Nanobody design against an Actinomycetes winged helix-turn-helix protein

The target is a winged helix-turn-helix domain-containing protein from Actinomycetes, possibly one domain of it: MLPENDDDDVGPHPDIRPGAPTPLYEQVADLIEARVRAGELKVESRLPAERDLRDYYGVAYVTIRRAMEILRERGTVQTVHGRGTFVVRMPRSK

The starting nanobody, numbered sequentially rather than by an antibody scheme, is: QVQLVESGGGLVQVGGSLRLSCVVSGSGVRIPGIGWYRQAPGKRREMVADIFNPDFISYAGSVKGRFTISRDNAKKTSYLQMNNVKPEDTGVYYCRLRLGRSYWGQGTQVTVSS

Predicted starting complex, target first:
């Protein structure tokens, strides 16, 4: 029953649900917005680099890029070339 | 190459405090974030807290307000300060680093006694 300290966890971050009907990129976007709503990621702060988000969530890089696109479309973040992606607005409550 | 070592576990009385440490080793290793997990006998391993760069911090509801996660980037170390501990906090505590795959520490036992 107890897992070993080896490769028993090759899946994504526990908050990611690969079998759910919601696409992974939308799940990532929603999780980032949840952190903003909870005050764990402040408005005007910079998001982690996309490669770090990929490694953290354990999803494909294209999934992270699409999640960023969704966040930009929602107006939650803005990407500044050479500077990164910033939270620019508090997302709506769900 | 990449190795995580937890320390600071032990016996603690209900209502007491304990501080866990997780040291990450490996030349040039990126540490985007550290997660702390715990596993009680017969239960699934559960996330307790995580701290990400630039200091994304989340807590499981059961520990919010009692545990504090922090990190010292110069020492490549994450800390989990456990205050006001309860019997349900008993278990093996693991730290986790994700870099395309997961790296886990060996675990450190925390036992809360009445």
């Amino acid at each position: 029953m107890l897992p070993e300290n080896d490769d028993d966890d090759v899946g994504p971050h526990p908050d990611i649900r690969p079998g759910a009907p919601t696409p992974l990129y939308e799940q990532v976007a929603d999780l980032i917005e949840a952190r903003v709503r909870a005050g764990e990621l402040k408005v005007e702060s910079r998001l982690p680099a996309e490669r770090d988000l990929r490694d953290y969530y354990g999803v494909a890089y294209v999934t992270i890029r699409r999640a960023m696109e969704i966040l930009r479309e929602r107006g939650t973040v803005q990407t500044v070339h050479g500077r990164g992606t910033f939270v620019v607005r508090m997302p709506r409550s769900k | 190459q990449v190795q995580l070592v937890e320390s600071g576990g032990g016996l603690v009385q209900v209502g007491g405090s304990l501080r866990l440490s997780c040291v990450v080793s490996g030349s040039g290793v990126r540490i985007p974030g550290i997660g702390w997990y715990r596993q009680a006998p017969g239960k699934r391993r559960e996330m307790v807290a995580d701290i990400f760069n630039p200091d994304f911090i989340s807590y499981a509801g059961s520990v919010k307000g009692r545990f504090t996660i922090s990190r010292d980037n110069a020492k490549k170390t994450s800390y989990l300060q456990m205050n006001n501990v309860k019997p349900e906090d008993t278990g093996v505590y693991y730290c986790r680093l994700r870099l395309g795959r997961s790296y886990w520490g060996q675990g450190t036992q925390v036992t809360v006694s009445s």

All structures and effects described here are computed, and none rests on a binding measurement.

The first step changes the binder's Phe52 to Ile in CDR2 and Gly100 to Tyr in CDR3. Together, these replacements are predicted to boost binding greatly. Phe52 lies against the target's Pro48, Asp52 and Tyr56; the smaller Ile keeps Pro48 and Tyr56 but leaves the acidic residue, which may suit a nonpolar side chain. Gly100 makes a backbone hydrogen bond to the target's Asp55, whereas Tyr100 has no lasting contact in this model. The binder's Pro32 also settles against that aspartate. Neither replacement can be credited alone, and both are carried forward in what becomes the current lead.

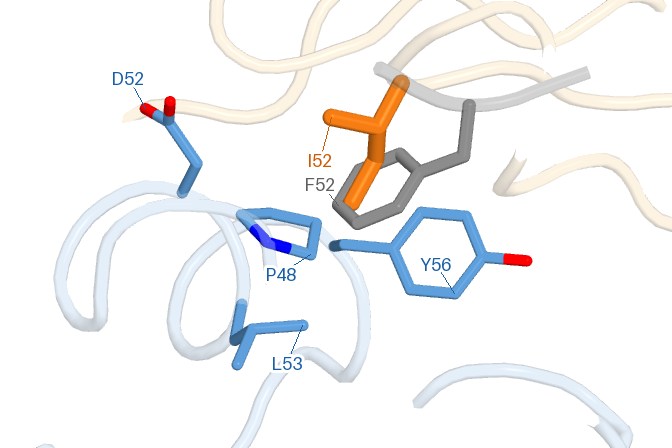
Binder Phe52 to Ile beside target Pro48, Asp52, Leu53 and Tyr56, with the old side chain gray, the new one orange and target residues blue. The close-ups each come from a single predicted structure, whose polar contacts are dashed; the description keeps to bonds found in a majority of the models.

Next, the binder's Asp50 to Ser, in CDR2, is predicted to be neutral. Like Asp, Ser hydrogen bonds to the target's His13 and Tyr56 and rests against the tyrosine. Elsewhere, the binder's Met47 reaches His13, and its Arg98 adds contacts with the target's Gly58 and Asp55 backbone. The negative charge therefore seems dispensable if a small polar group preserves the hydrogen bonds. The current lead keeps Asp50.

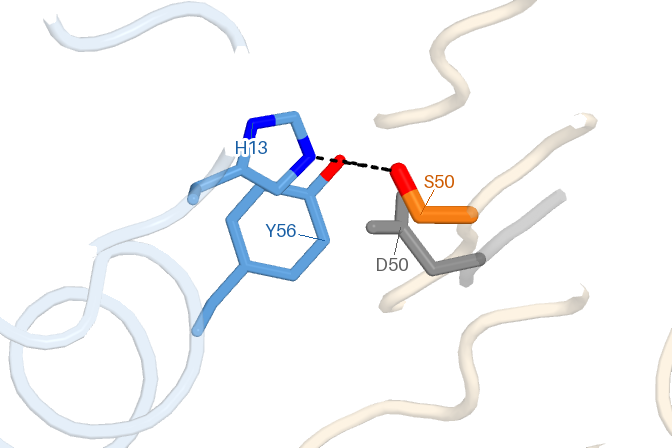
Binder Asp50 to Ser, with target His13 and Tyr56.

With the binder's Asn53 changed to Trp, also in CDR2, predicted affinity falls. Both side chains only graze the target's Pro48, so the large indole ring finds no new surface to cover. Meanwhile, the hydrogen bond from the binder's Ser58 to the target's Arg35 disappears. The extra bulk may disturb the loop, although the local contacts do not show how. Asn53 stays.

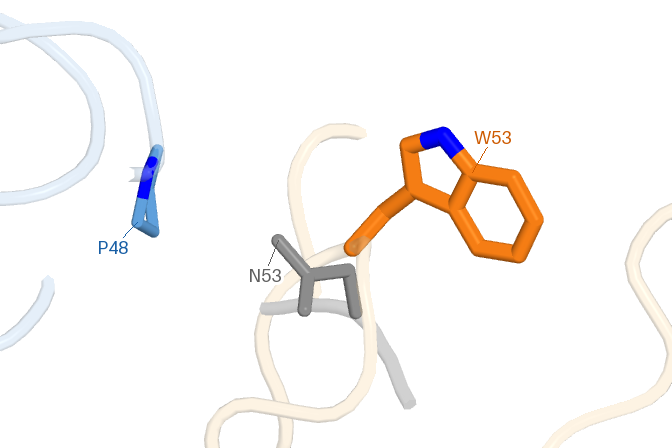
Binder Asn53 to Trp, near target Pro48.

The following step combines Asp50 to Phe with Ser102 to Arg in the binder's CDR3, and is predicted to be deleterious. Phe50 leans on the target's Asp55 and Tyr56 but cannot make the hydrogen bonds to His13 and Tyr56. Position 102 stays peripheral, brushing the target's Asp8 as Ser and Asn5 as Arg. The nanobody shifts and, despite some new contacts, loses its Arg30 salt bridge and Pro32 contact with the target's Asp55, along with the Ser58 bond to Arg35. The missing hydrogen bonds at position 50 are a plausible cause, but the replacements are not separated here. Neither is kept.

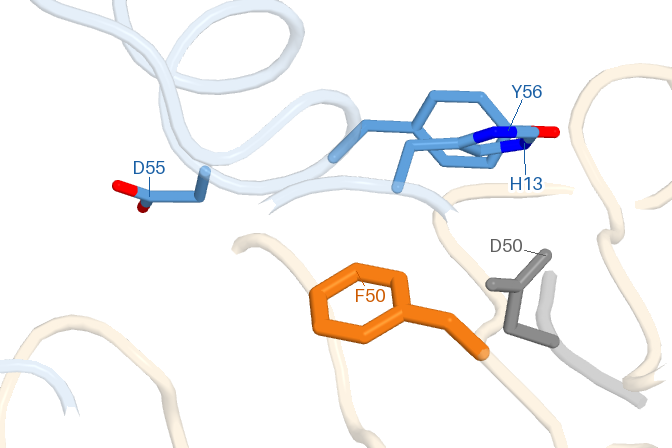
Binder Asp50 to Phe, with target His13, Asp55 and Tyr56.

Changing the binder's Asp50 to Asn on its own is predicted to diminish binding. Asn still touches the target's Tyr56, but no longer hydrogen bonds to it or to His13. The nanobody moves, and its Arg30 and Pro32 lose hold of the target's Asp55. Asn is close to Asp in size but swaps an accepting oxygen for a donating amide group. Since Ser is tolerated, the likely problem is hydrogen-bond geometry rather than lost charge. Asp50 remains.

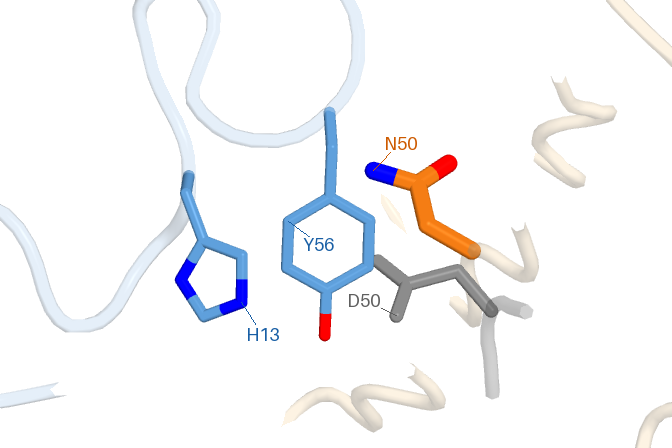
Binder Asp50 to Asn, shown against target His13 and Tyr56.

In the binder's CDR1, Arg30 to Thr is predicted to be very harmful. Arg30 forms salt bridges with the target's Asp52 and Asp55 and lies along Arg51, at the price of sitting near the positive charges of Arg51 and Arg54. The short, uncharged Thr makes no stable contact. Hydrogen bonds from the binder's Asp50 to the target's Tyr56, and from its Arg98 to the target's Gly11 backbone, also vanish. The salt bridges appear to be worth much more than any repulsion they bring, and Arg30 is retained.

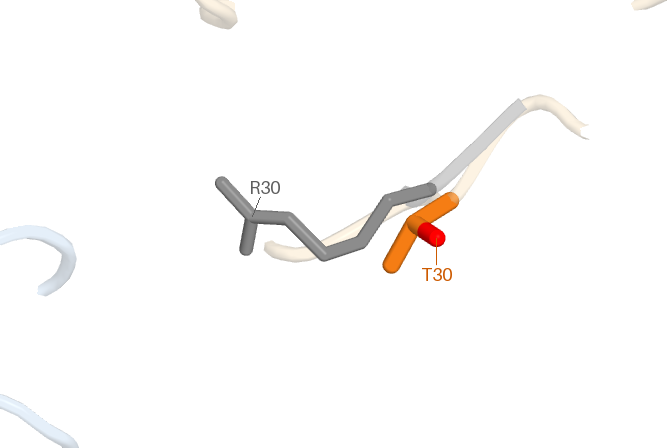
Binder Arg30 to Thr, with the old binder laid onto the new pose and no target residue close enough to be drawn.

Back in CDR2, the binder's Phe56 to Trp is predicted to be beneficial. In the current lead, Phe56 occupies a largely hydrophobic patch formed by the target's Arg35, Leu41, Pro48, Leu53, Tyr56 and Tyr57. Trp keeps all of these neighbors and also reaches the target's Ile32. The broader ring probably fills the patch more completely and shields more nonpolar surface from water. Trp56 joins the current lead.

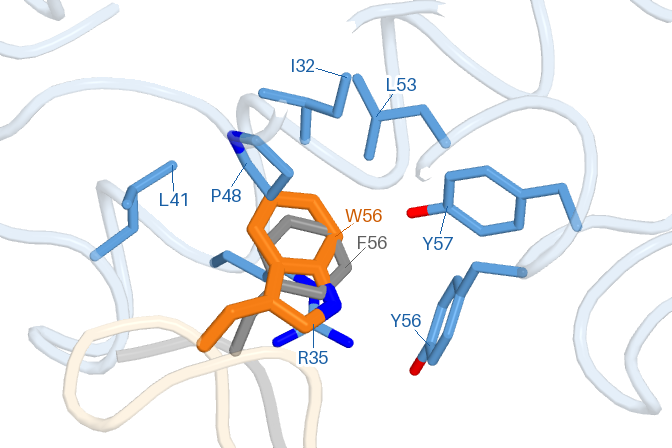
Binder Phe56 to Trp among target Ile32, Arg35, Leu41, Pro48, Leu53, Tyr56 and Tyr57.

Predicted affinity falls sharply when the binder's Pro32 is changed to Lys in CDR1. Pro32 sits against the target's Asp52 and Asp55. Lys gains a salt bridge to Asp52 but gives up Asp55, and the nearby Arg30 of the binder loses its own salt bridge to Asp55 and its contact with the target's Arg51. New framework contacts with the target's Val10 do not make up the difference. Proline's rigidity may hold the loop so that Arg30 meets both aspartates, or the lysine may compete with it for the same acidic spot. Pro32 is kept.

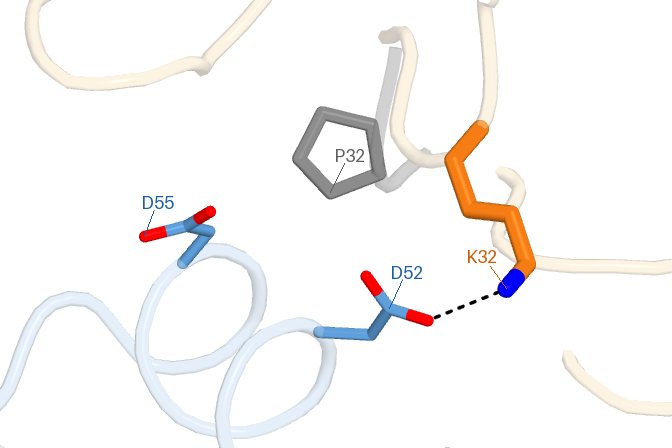
Binder Pro32 to Lys, with target Asp52 and Asp55.

The binder's Arg98 to Tyr, in CDR3, is predicted to be helpful. Arg98 hydrogen bonds to the backbone of the target's Gly11 and Pro12 and lies against Asp55 and Tyr56. Tyr trades this for packing against His13 and Tyr56, whose rings are plausible partners for an aromatic side chain. The binder's Arg96 takes over the bond to Gly11, its Tyr37 meets the target's Pro14, and its Tyr100 reaches the target's Arg54. The gain comes even though the binder's Trp56 and Trp104 lose touch with the target's Ile32 and Leu2, respectively. Tyr98 is carried forward.

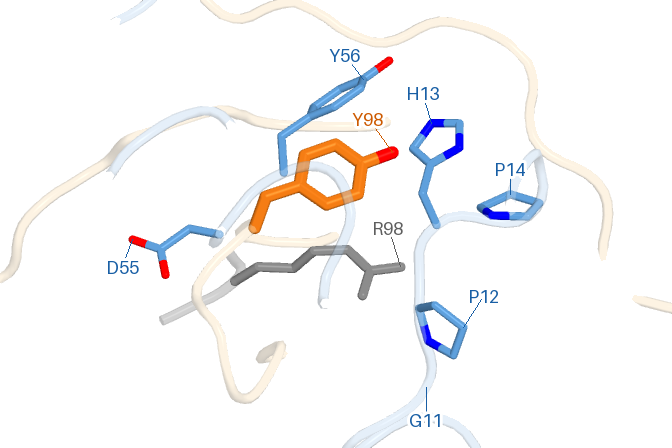
Binder Arg98 to Tyr, with target Gly11, Pro12, His13, Pro14, Asp55 and Tyr56.

For the binder's own Asp55 to Gly, in CDR2, predicted affinity holds about level. Either residue is only marginally in contact with the target's Glu40 and Leu41, so removing the acid seems to matter little. The binder's Tyr100 comes away from the target's Arg54, Gly58 and Val59 without apparent cost, which suggests that this packing is minor. The current lead is unchanged.

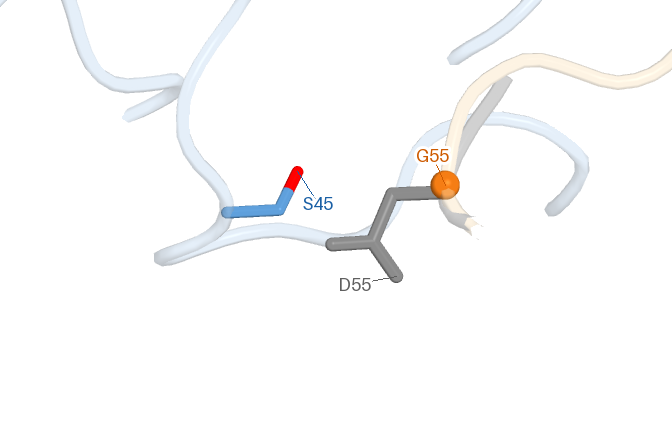
Binder Asp55 to Gly, near target Ser45.

A step pairing the binder's Arg101 to Lys with Ser102 to Gly, both in CDR3, is predicted to be harmless. The original residues just skim the target's Asp9. Lys101 forms a salt bridge with it and a backbone-to-backbone hydrogen bond with the target's Val10, which Gly102 touches lightly. The binder's Arg96 and Trp104 also meet Val10, while its Tyr100 again leaves the target's Arg54, Gly58 and Val59. The gains and losses may cancel, or contacts with this exposed stretch near the target's N-terminus may be worth little. The pair is not adopted.

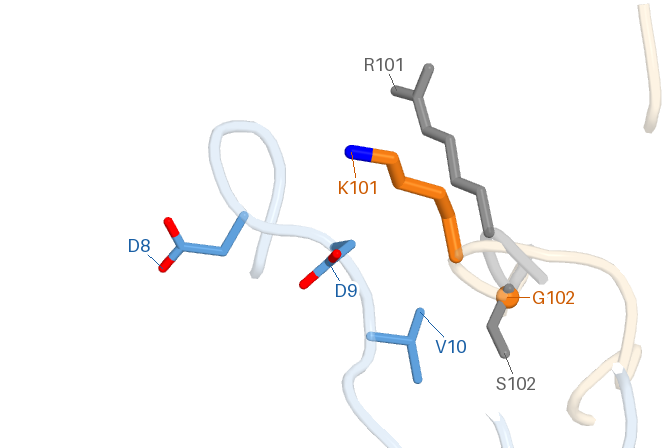
Binder Arg101 to Lys and Ser102 to Gly, with target Asp8, Asp9 and Val10.

Changing the binder's Ile52 to Tyr is predicted to diminish binding severely. Ile touches the target's Pro48 and Tyr56. Tyr keeps Pro48 and hydrogen bonds to the target's Asp52, but loses Tyr56. The binder's Pro32 also parts from the target's Asp55, and its Tyr100 from Arg54 and Gly58. Both aromatic residues seen here, Phe and Tyr, press on the target's Asp52 and occur in less favored designs, suggesting that a compact aliphatic side chain fits better. Ile52 stays.

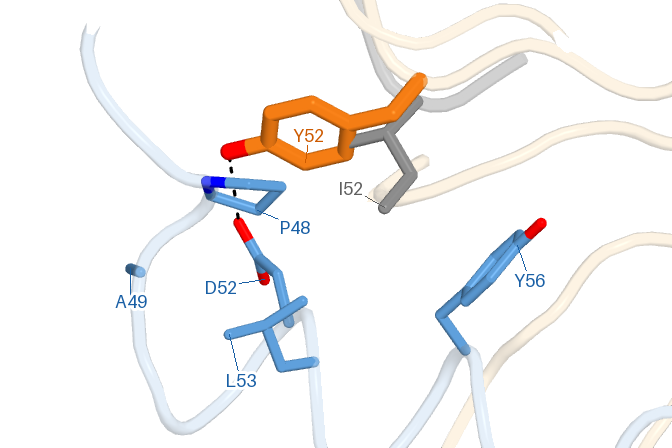
Binder Ile52 to Tyr, with target Pro48, Ala49, Asp52, Leu53 and Tyr56.

The binder's Arg101 to Thr is predicted to be neutral. Arg makes only a glancing contact with the target's Asp9, and Thr has no persistent partner. Together with the Lys variant, this implies that a positive charge here contributes little, despite the acidic residues nearby. The current lead retains Arg101.

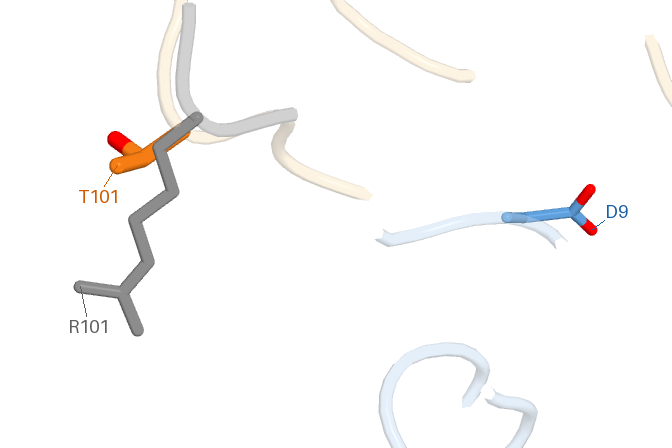
Binder Arg101 to Thr, beside target Asp9.

Tyr98 to Ala in the binder is predicted to be strongly deleterious. The packing against the target's His13 and Tyr56 disappears, leaving only a faint contact with its Asp55. As the nanobody shifts, its Asp50 loses the hydrogen bond to His13, its Arg96 the bond to the target's Gly11, and its Tyr100 the contact with Arg54. The ring thus seems to support the surrounding interface as well as making contacts of its own, and Tyr98 is kept.

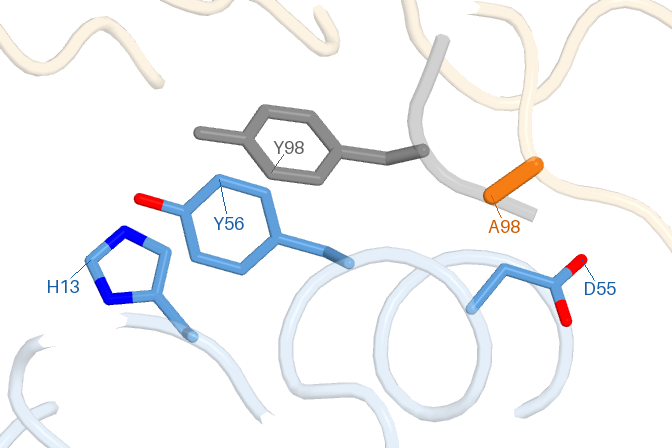
Binder Tyr98 to Ala, with target His13, Asp55 and Tyr56.

With the binder's Tyr98 changed to Val, predicted affinity drops steeply. Val rests on the target's Asp55 instead of His13 and Tyr56, and the binder's Tyr37, Arg96 and Tyr100 lose their respective contacts with the target's Pro14, Gly11 and Arg54. Hydrophobicity alone appears insufficient. Arg and Tyr both extend to the target's Tyr56 while Ala and Val do not, so reach probably matters. Tyr98 remains.

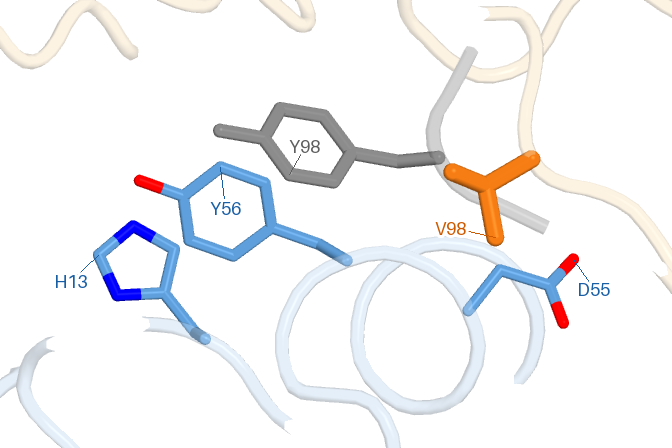
Binder Tyr98 to Val, shown against target His13, Asp55 and Tyr56.

Replacing the binder's Tyr100 with Lys is predicted to leave binding about the same. In the current lead, Tyr100 covers the target's Arg54, Gly58 and Val59 and makes a backbone hydrogen bond to its Asp55. Lys keeps only that hydrogen bond, and the binder's Trp104 loses its packing against the target's Asp8. The tyrosine ring therefore looks dispensable, though this does not settle which replacement drives the first step. Tyr100 stays.

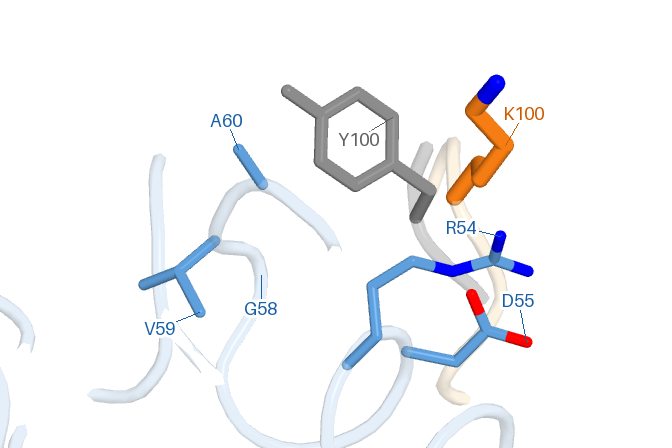
Binder Tyr100 to Lys, with target Arg54, Asp55, Gly58, Val59 and Ala60.

The best design overall carries Phe52 to Ile, Phe56 to Trp, Arg98 to Tyr and Gly100 to Tyr. It is predicted to bind far better than the starting nanobody, and its interface is modelled with confidence.

Its sequence is: QVQLVESGGGLVQVGGSLRLSCVVSGSGVRIPGIGWYRQAPGKRREMVADIINPDWISYAGSVKGRFTISRDNAKKTSYLQMNNVKPEDTGVYYCRLYLYRSYWGQGTQVTVSS

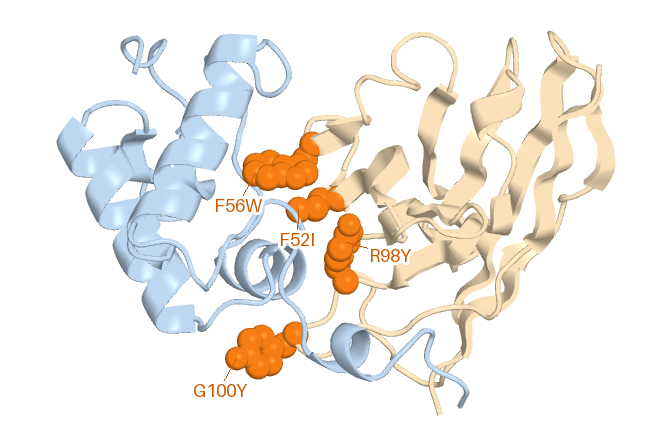
The final complex, with the target pale blue, the binder pale orange and the side chains that differ from the start as orange spheres.

The predictions favor a binder that grips the target's helix from Arg51 to Tyr57 and the loop around His13. They favor Arg at binder position 30 to bridge the target's Asp52 and Asp55, with Pro at 32 alongside. Binder position 50 needs a small hydrogen-bonding side chain, Asp or Ser, for the target's His13 and Tyr56, and position 98 does best with a Tyr ring against the same pair. The compact Ile is preferred at binder position 52, and the broad Trp at 56 for the patch around the target's Leu41, Pro48 and Leu53. Binder positions 55, 100, 101 and 102 appear more tolerant. The predictions disfavor Thr at binder position 30, Lys at 32, Asn and probably Phe at 50, Tyr at 52, Trp at 53 and short side chains at 98, and they do not reward an added salt bridge or hydrogen bond that comes at the expense of these central contacts.